# Minibinder swaps against a Pseudoclavibacter pyridoxamine 5'-phosphate oxidase N-terminal domain-containing protein

Target sequence: MSVDIGELEALWGALKAATETRTPFTLGYLGTVGAAGEPRVRAVILREVDGRSGTVAFATDARTAKVQELARDPRVAITFYDPDRDVQLRLEGAGEIVRDADLRRAAWDGLGEGSKRLYDRSRVPATRVSDVVTDGLGAGEDAAFARFAWIRVAVDALDAIDLSGVEHARCLHSRRSGHWASARLVP

Starting binder sequence: RLKGKKFKTAKEMYRFAVDLFIELYDKGKISPDDEEFNKNFLPSSSDPENPRPYAILAKFEAILDSNQ

This is the structural model for those sequences.
């Protein structure tokens, strides 16, 4: 099924569908601002989309650099690519570490058991394998939940490029003061 | 599932890679947060008969088959 990049609701619909079934838009590439202002990027798995509020969300390990980076500087970009539709979608906005206990617990409860096991590891991510660096929290669901972070992004721009035709097309949807405006751009 | 698979385009290979990555994630066998894991489990290949993207996919399938 094609997606009309000129229709904001179609873009939100494609993102929402990627949380309900696994599509190429399920895998996003998140950019953050490092401690010295440098760009940082890594993969994330899209977990929640709300087009009415203009938000997306993903789970991550609270011990990773991206969480510290977001706490310091909330600016984010996320890029998605769907090779079936031949569409690139770029989101920009502000990331928030969700602190509300009920929202965080609800997000955790929505994870499958395989995903929860990613957090049942005392070894701190991105440390050297030869160094045994642990957080001292041990094993089990309470320890795993303590390592879990729920990140919500308030999206203020969707920049979509349709590469499927002979002539490529590009459309930017931007939110300012609560309203969305759309503009066709040179691709 | 990879054995005997031939990809006609880079887009087809990428689509297969994305599906495999997501499956590994759902099963708790790989994490986007684990850069050291990704470095240590992703092979490197300059062999034209086994280009690097194919070698990467084969490594992911081996992880799926393991009893962890």
């Amino acid at each position: 099924m094609s997606v009309d990049i000129g229709e904001l609701e179609a873009l939100w619909g494609a993102l929402k569908a990627a949380t309900e079934t696994r599509t190429p838009f399920t895998l996003g590439y998140l950019g953050t601002v490092g401690a010295a202002g440098e760009p940082r990027v890594r993969a994330v798995i899209l977990r929640e989309v709300d087009g009415r509020s203009g938000t997306v969300a993903f789970a991550t390990d609270a011990r990773t650099a991206k969480v510290q980076e977001l706490a310091r500087d909330p600016r984010v970009a996320i890029t998605f690519y769907d090779p079936d539709r031949d569409v690139q979608l770029r989101l920009e906005g502000a990331g928030e570490i969700v602190r509300d206990a009920d929202l965080r617990r609800a997000a955790w409860d929505g994870l499958g058991e395989g995903s929860k096991r990613l957090y049942d590891r005392s070894r701190v991510p991105a440390t050297r394998v030869s160094d045994v660096v642990t957080d001292g929290l041990g094993a089990g669901e309470d320890a795993a939940f303590a390592r879990f972070a729920w990140i919500r992004v308030a999206v203020d721009a969707l920049d979509a490029i349709d590469l499927s035709g002979v002539e490529h097309a590009r459309c930017l949807h931007s939110r300012r003061s609560g309203h969305w405006a759309s503009a066709r751009l040179v691709p | 599932r990879l054995k005997g698979k031939k990809f006609k385009t880079a887009k087809e290979m990428y689509r297969f890679a994305v599906d495999l990555f997501i499956e590994l994630y759902d099963k708790g066998k790989i994490s986007p947060d684990d850069e050291e894991f990704n470095k240590n489990f992703l092979p490197s290949s300059s062999d034209p008969e086994n280009p690097r993207p194919y070698a990467i996919l084969a490594k992911f399938e081996a992880i799926l088959d393991s009893n962890q």

All structures described here, and all gains, losses and ties in binding, were computational estimates rather than measurements.

## Variant 1: S44->G

Introduced into the starting binder, S44->G was a neutral change for predicted binding. Neither serine nor glycine at this loop position made lasting contact with the target. The starting design remained the incumbent.

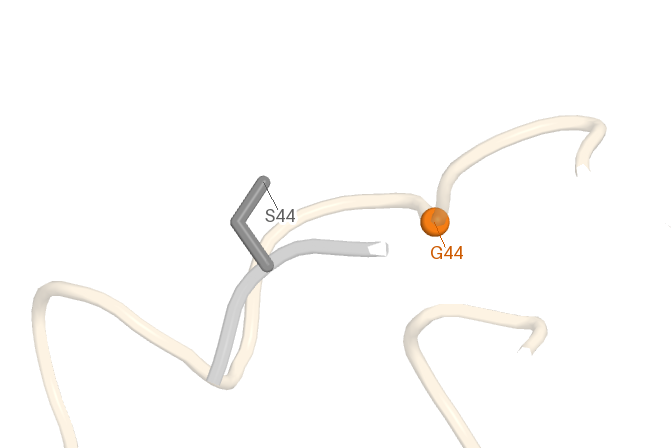
S44->G, with the old binder overlaid on the new pose and no target residue near enough to draw; close-ups show old side chains in gray, new ones in orange and target residues in blue. The close-ups each come from a single predicted structure, whose polar contacts are dashed; the description keeps to bonds found in a majority of the models.

## Variant 2: K11->Q + Y25->R

Compared with the incumbent, K11->Q + Y25->R produced looser predicted binding. In binder helix 1, K11 had rested against target P83 and formed a salt bridge with D86, while Y25 had lain against target I45 and L118 and hydrogen-bonded to R47. The variant could not be placed reliably. Glutamine lacks the charge for a salt bridge, and arginine may have been repelled by target R47, but the two effects were not separated.

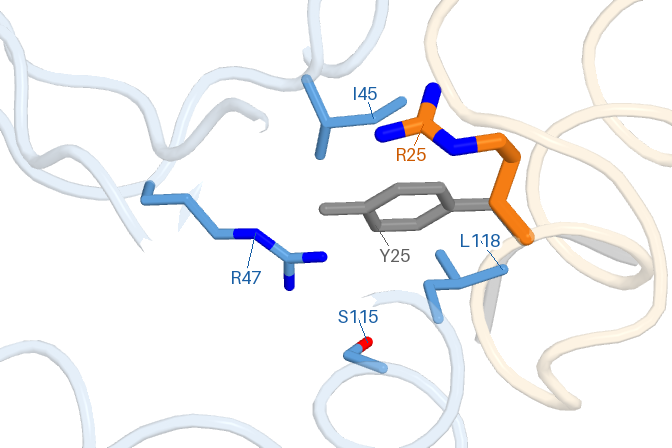
Y25->R beside target I45, R47, S115 and L118.

## Variant 3: L42->G + N67->D

What L42->G + N67->D did to predicted binding was strengthen it. Neither loop residue had engaged the target; afterwards G42 grazed target Y29 and D67 stayed clear. Binder F37 settled against target L27, while binder S31 left target L118 and the hydrogen bonds from binder Y14 and D33 to target Y29 and T60, respectively, were lost. Glycine may have let the loop relax, though neither swap was tested alone. This variant became the incumbent.

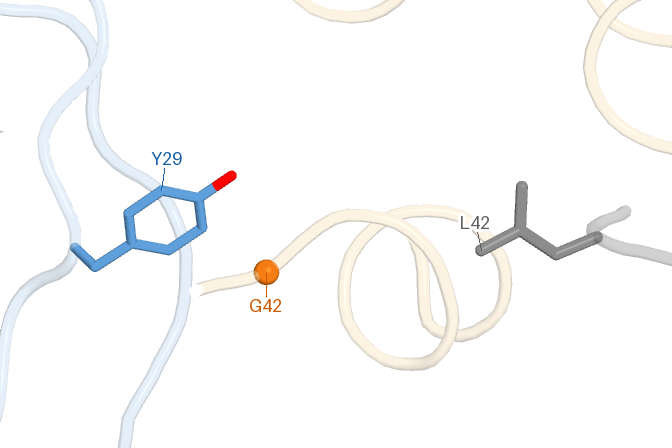
L42->G near target Y29, with the old binder overlaid on the new pose.

## Variant 4: I22->W + Y25->V

In this binder, I22->W + Y25->V was a setback for predicted binding. In helix 1, W22 kept the isoleucine's contacts with target R22 and T26 and also reached I45, whereas V25 lost the tyrosine's contacts. The pose shifted: binder Y14 regained its hydrogen bond to target Y29, but binder G28 lost its backbone bond to target R121 and binder F37 left target L27. The bulky indole may have displaced the helix. Both swaps were dropped.

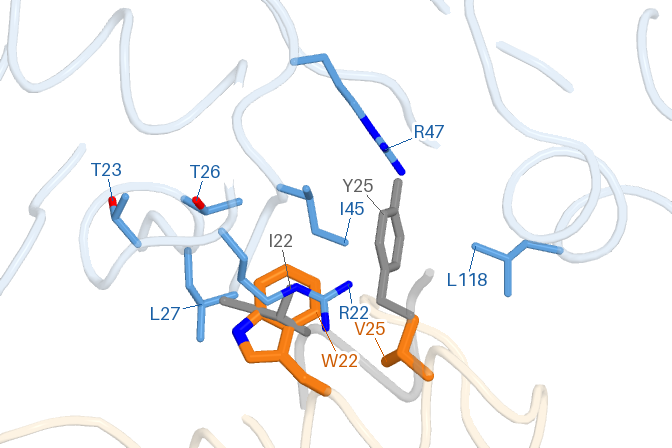
I22->W + Y25->V among target R22, T23, T26, L27, I45, R47 and L118.

## Variant 5: F21->W + I30->M

Relative to the incumbent, F21->W + I30->M gave equivalent modelled binding. F21, in binder helix 1, had sat against target L27 and A43, contacts that tryptophan did not keep. Loop residue 30 only brushed target L118 in either form. Binder F37 also left target L27, but binder Y14 bonded to target Y29 and binder D33 met target T64, perhaps in compensation. The incumbent stayed.

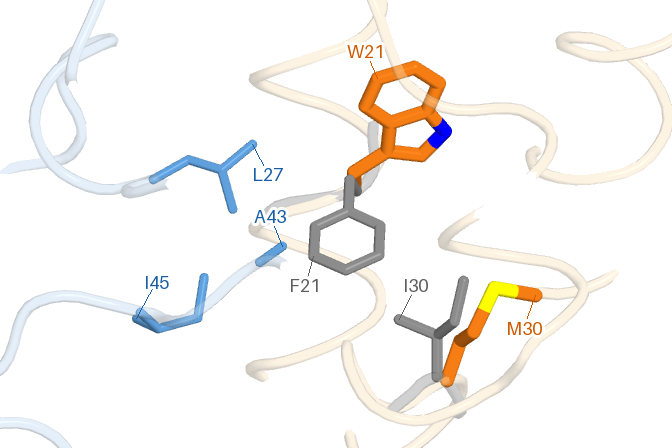
F21->W + I30->M with target L27, A43 and I45.

## Variant 6: G28->V

The effect of G28->V on predicted binding was to weaken it greatly. The backbone of G28, in the loop just after binder helix 1, had hydrogen-bonded to the backbone of target G114 and to target R121. With valine, no trustworthy pose emerged. Glycine permits close approach and turn geometries that β-branched residues adopt poorly, and either property could explain the loss. The swap was discarded.

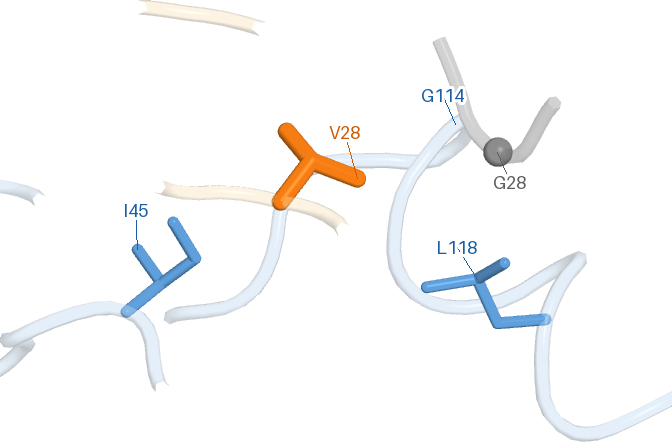
G28->V overlaid on the earlier design's pose, with target I45, G114 and L118.

## Variant 7: K11->M + G28->T

Introduced together, K11->M + G28->T were a large setback for predicted binding. Methionine could not form the salt bridge that binder K11 had made with target D86, and threonine put another β-branched side chain where the binder backbone had met target G114. The pose was again uncertain. The preceding variant suggested that replacing G28 could suffice for such a loss, leaving the cost of K11->M unknown. Neither swap was kept.

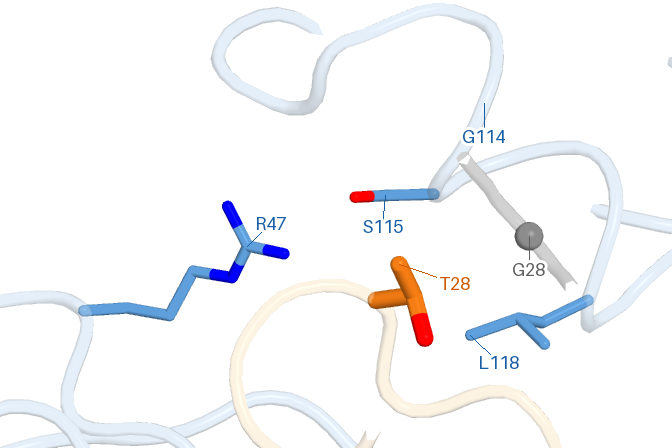
G28->T overlaid on the earlier design's pose, with target R47, G114, S115 and L118.

## Variant 8: R15->E + K29->E

Against the incumbent, R15->E + K29->E produced far looser predicted binding. R15, in binder helix 1, had lain across target P24 and P83 and paired with D84; loop residue K29 had only skimmed target L118 and R121. No dependable pose was obtained. Repulsion between binder E15 and target D84 was a plausible cause, although both charges were reversed at once. The incumbent was retained.

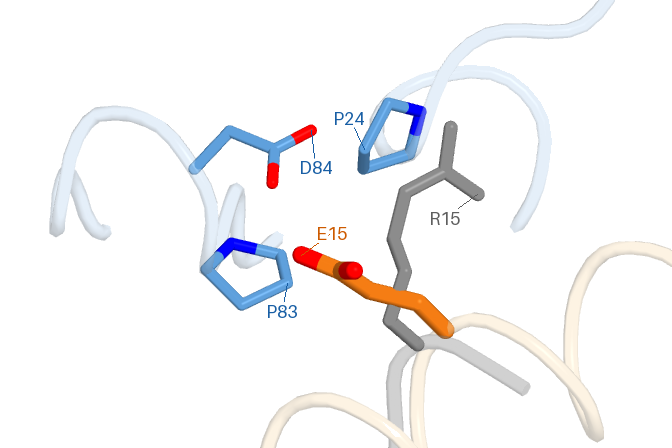
R15->E beside target P24, P83 and D84.

## Variant 9: Y14->H + D26->N

What Y14->H + D26->N did to computed binding was weaken it sharply. In binder helix 1, Y14 had nestled against target Y81 and P83, while D26 had made a salt bridge with target R22 and a backbone hydrogen bond with S115. The variant had no well-defined placement. Histidine offers less nonpolar surface than tyrosine and asparagine lacks aspartate's charge, so either could have contributed. Both were set aside.

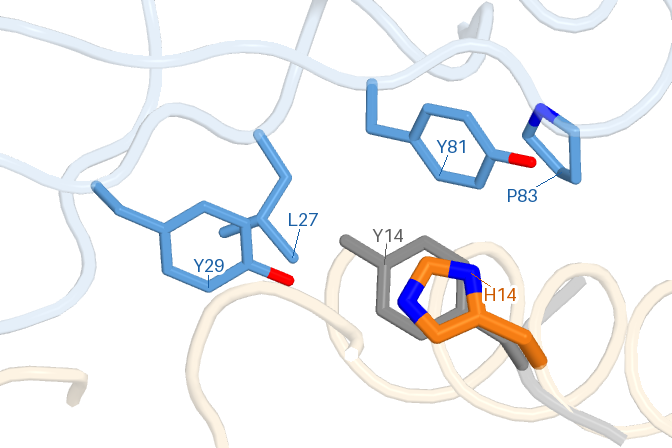
Y14->H among target L27, Y29, Y81 and P83.

## Variant 10: I30->L + P53->L

Placed in this binder, I30->L + P53->L was a large improvement for predicted binding. Loop residue 30 still only brushed target L118, and residue 53, in helix 3, remained off the interface. Binder R15 gained packing against target D84, which hardly explained so large an effect. Leucine may have steadied helix 3 or improved internal packing, but neither swap was isolated. The pair entered the incumbent.

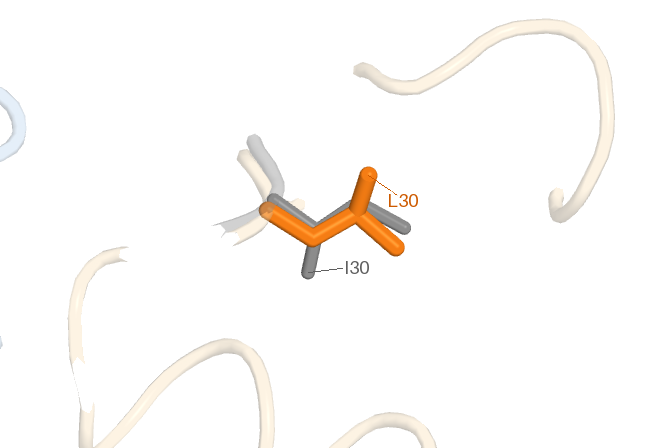
I30->L, with no target residue near enough to draw.

## Variant 11: S44->G

Compared with the new incumbent, S44->G produced tighter predicted binding. This loop position again had no persistent target contact, and binder R15 lost its recently gained packing against target D84, so the contacts did not explain the result. The same swap had been neutral in the starting design, suggesting that its value depended on intervening changes, possibly the nearby binder G42. It was carried forward.

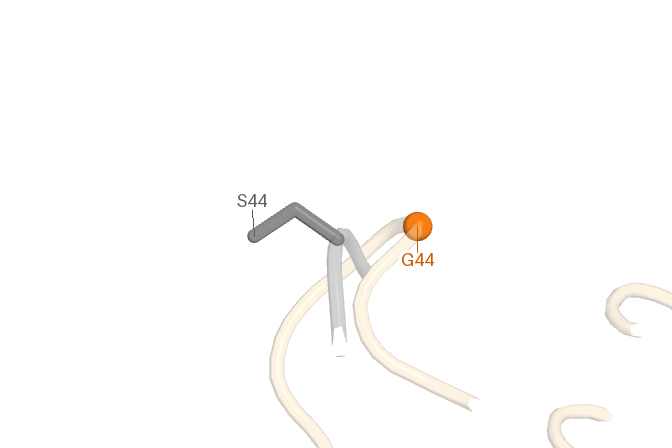
S44->G, with no target residue within drawing range.

## Variant 12: K27->R + L30->F

The effect of K27->R + L30->F was to weaken predicted binding. K27, at the end of binder helix 1, had made a backbone hydrogen bond to target R117; arginine merely grazed target G114. Loop residue F30 made no more of target L118 than leucine had. Binder V18 and F21 left target L27 and binder Y14 lost its bond to target Y29, despite new contacts from binder I22 and F37. The larger side chains may have unseated helix 1. Neither was adopted.

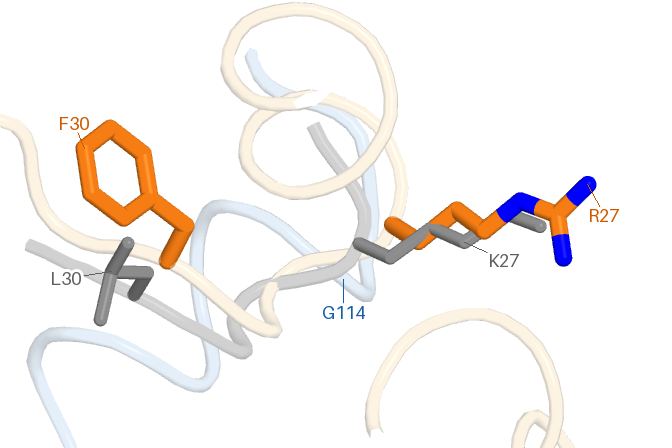
K27->R + L30->F with target G114.

## Variant 13: R15->H + Y25->A

Introduced into helix 1, R15->H + Y25->A was a neutral change for predicted binding. H15 kept the packing against target P24 and P83, with a hydrogen bond to D84 replacing the salt bridge. A25 only skimmed target I45 and L118, where tyrosine had packed. Binder D19 took over from D26 in pairing with target R22, and binder I22 reached target L27. Neither original side chain therefore appeared indispensable, perhaps because neighbors compensated. The incumbent stood.

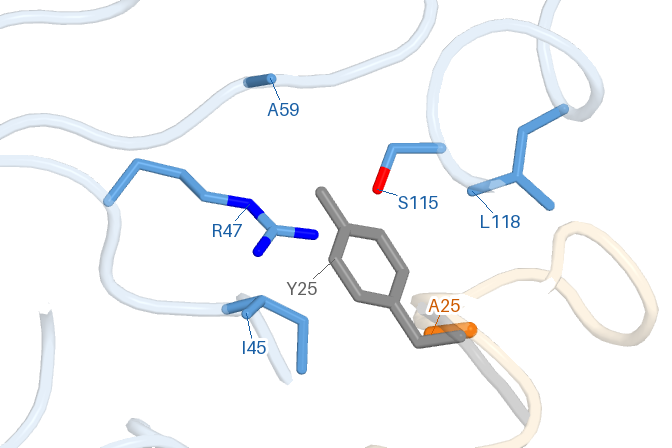
Y25->A near target I45, R47, A59, S115 and L118.

## Variant 14: P32->W + F37->V

Set against the incumbent, P32->W + F37->V gave much looser modelled binding. Loop residue P32 had lightly touched the target strand at A43, V44 and I45; tryptophan pressed against target L27, A43 and I45. In binder helix 2, valine lost the contact of F37 with target L27. Losing proline's rigidity or the phenyl ring may have outweighed the added packing. Both swaps were dropped.

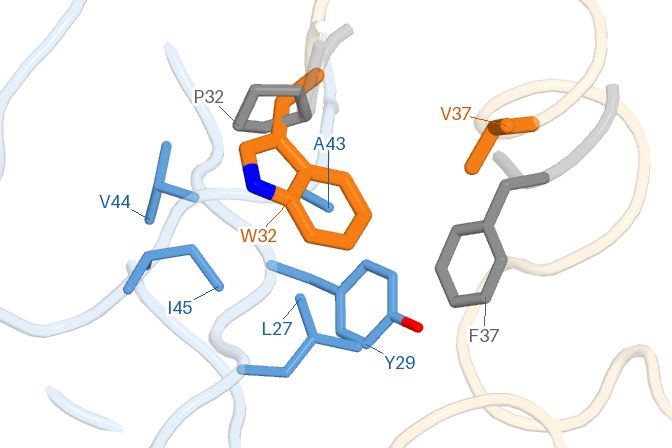
P32->W + F37->V among target L27, Y29, A43, V44 and I45.

## Variant 15: Y25->W + P32->I

What Y25->W + P32->I did to predicted binding was weaken it. In binder helix 1, W25 extended the tyrosine's packing on target I45 and L118 to R47 and S115. Loop residue I32 sat more firmly on target A43, V44 and I45, while binder F21 lost target A43. Extra bulk here again brought no benefit, possibly because it crowded the interface or displaced a loop-shaping proline. The incumbent was unchanged.

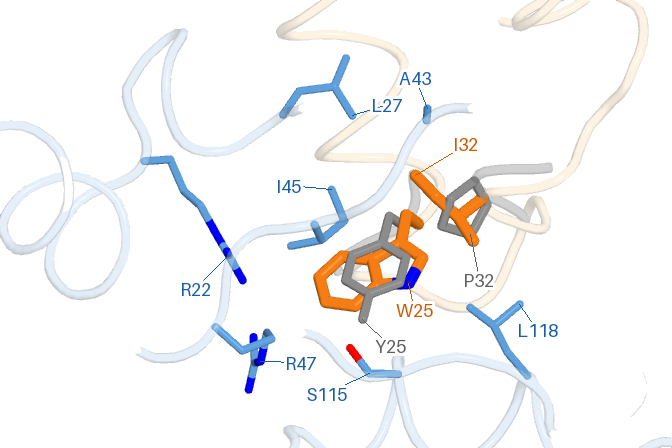
Y25->W + P32->I with target R22, L27, A43, I45, R47, S115 and L118.

## Variant 16: S46->A + Q68->N

In this binder, S46->A + Q68->N was an improvement for predicted binding. Neither loop position engaged the target before or after, but binder P43 came to rest against target T79. A small loop adjustment around A46 was conceivable, although the swaps were not tested separately. Both were kept.

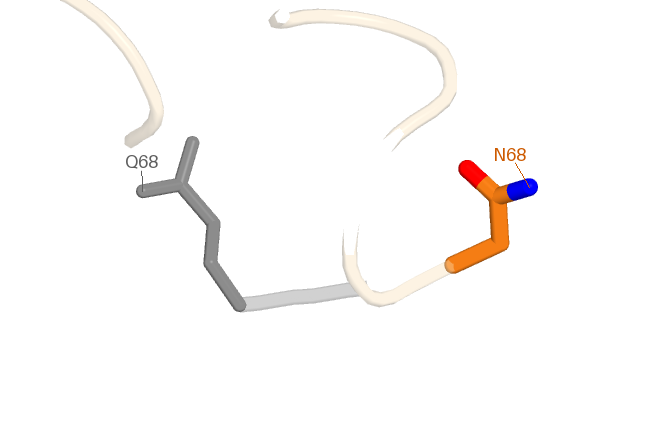
Q68->N, with the old binder overlaid on the new pose and no target residue near enough to draw.

## Final design and target preferences

The best design carried I30->L + L42->G + S44->G + S46->A + P53->L + N67->D + Q68->N. It had a confidently modelled interface and was predicted to bind far better than the starting binder.

Final binder sequence: RLKGKKFKTAKEMYRFAVDLFIELYDKGKLSPDDEEFNKNFGPGSADPENPRLYAILAKFEAILDSDN

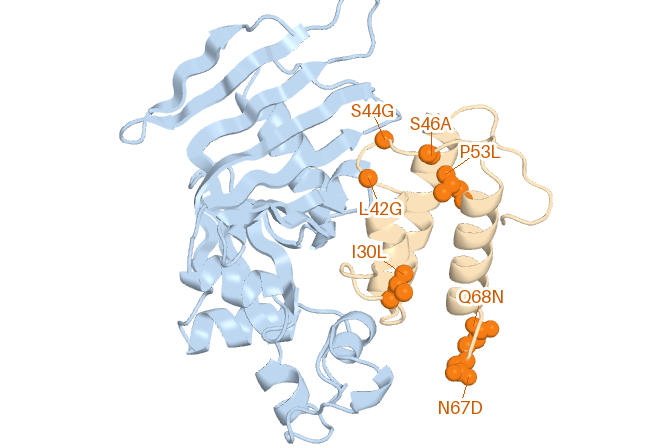
The final complex, with the target in pale blue, the binder in pale orange and side chains differing from the start as orange spheres.

The predictions favored preserving the face of binder helix 1. Binder Y14 supplied an aromatic ring for target Y81 and P83 and a hydrogen bond to Y29. Nonpolar binder V18 and F21, with F37 from helix 2, covered target L27, and binder I22 lay against target R22 and T26. Complementary charges flanked this patch: binder K11 and R15 met target D86 and D84, and binder D26 and D33 met target R22 and K66. Histidine at binder position 15 and alanine at 25 were tolerated together.

Beyond helix 1, the predictions favored glycine at binder position 28, bonded to the backbone of target G114, and proline at 32, against target A43. Binder N38 engaged target R42 and A43, while binder F41 and P43 met target Y29. Branched side chains at 28 were most clearly disfavored. Variants with an acid at 15, an uncharged residue at 11 or added bulk at 22, 25 or 32 also fared worse, though always alongside another swap. All predicted gains came from positions with little or no target contact, which suggested keeping the contacting side chains and refining the binder around them.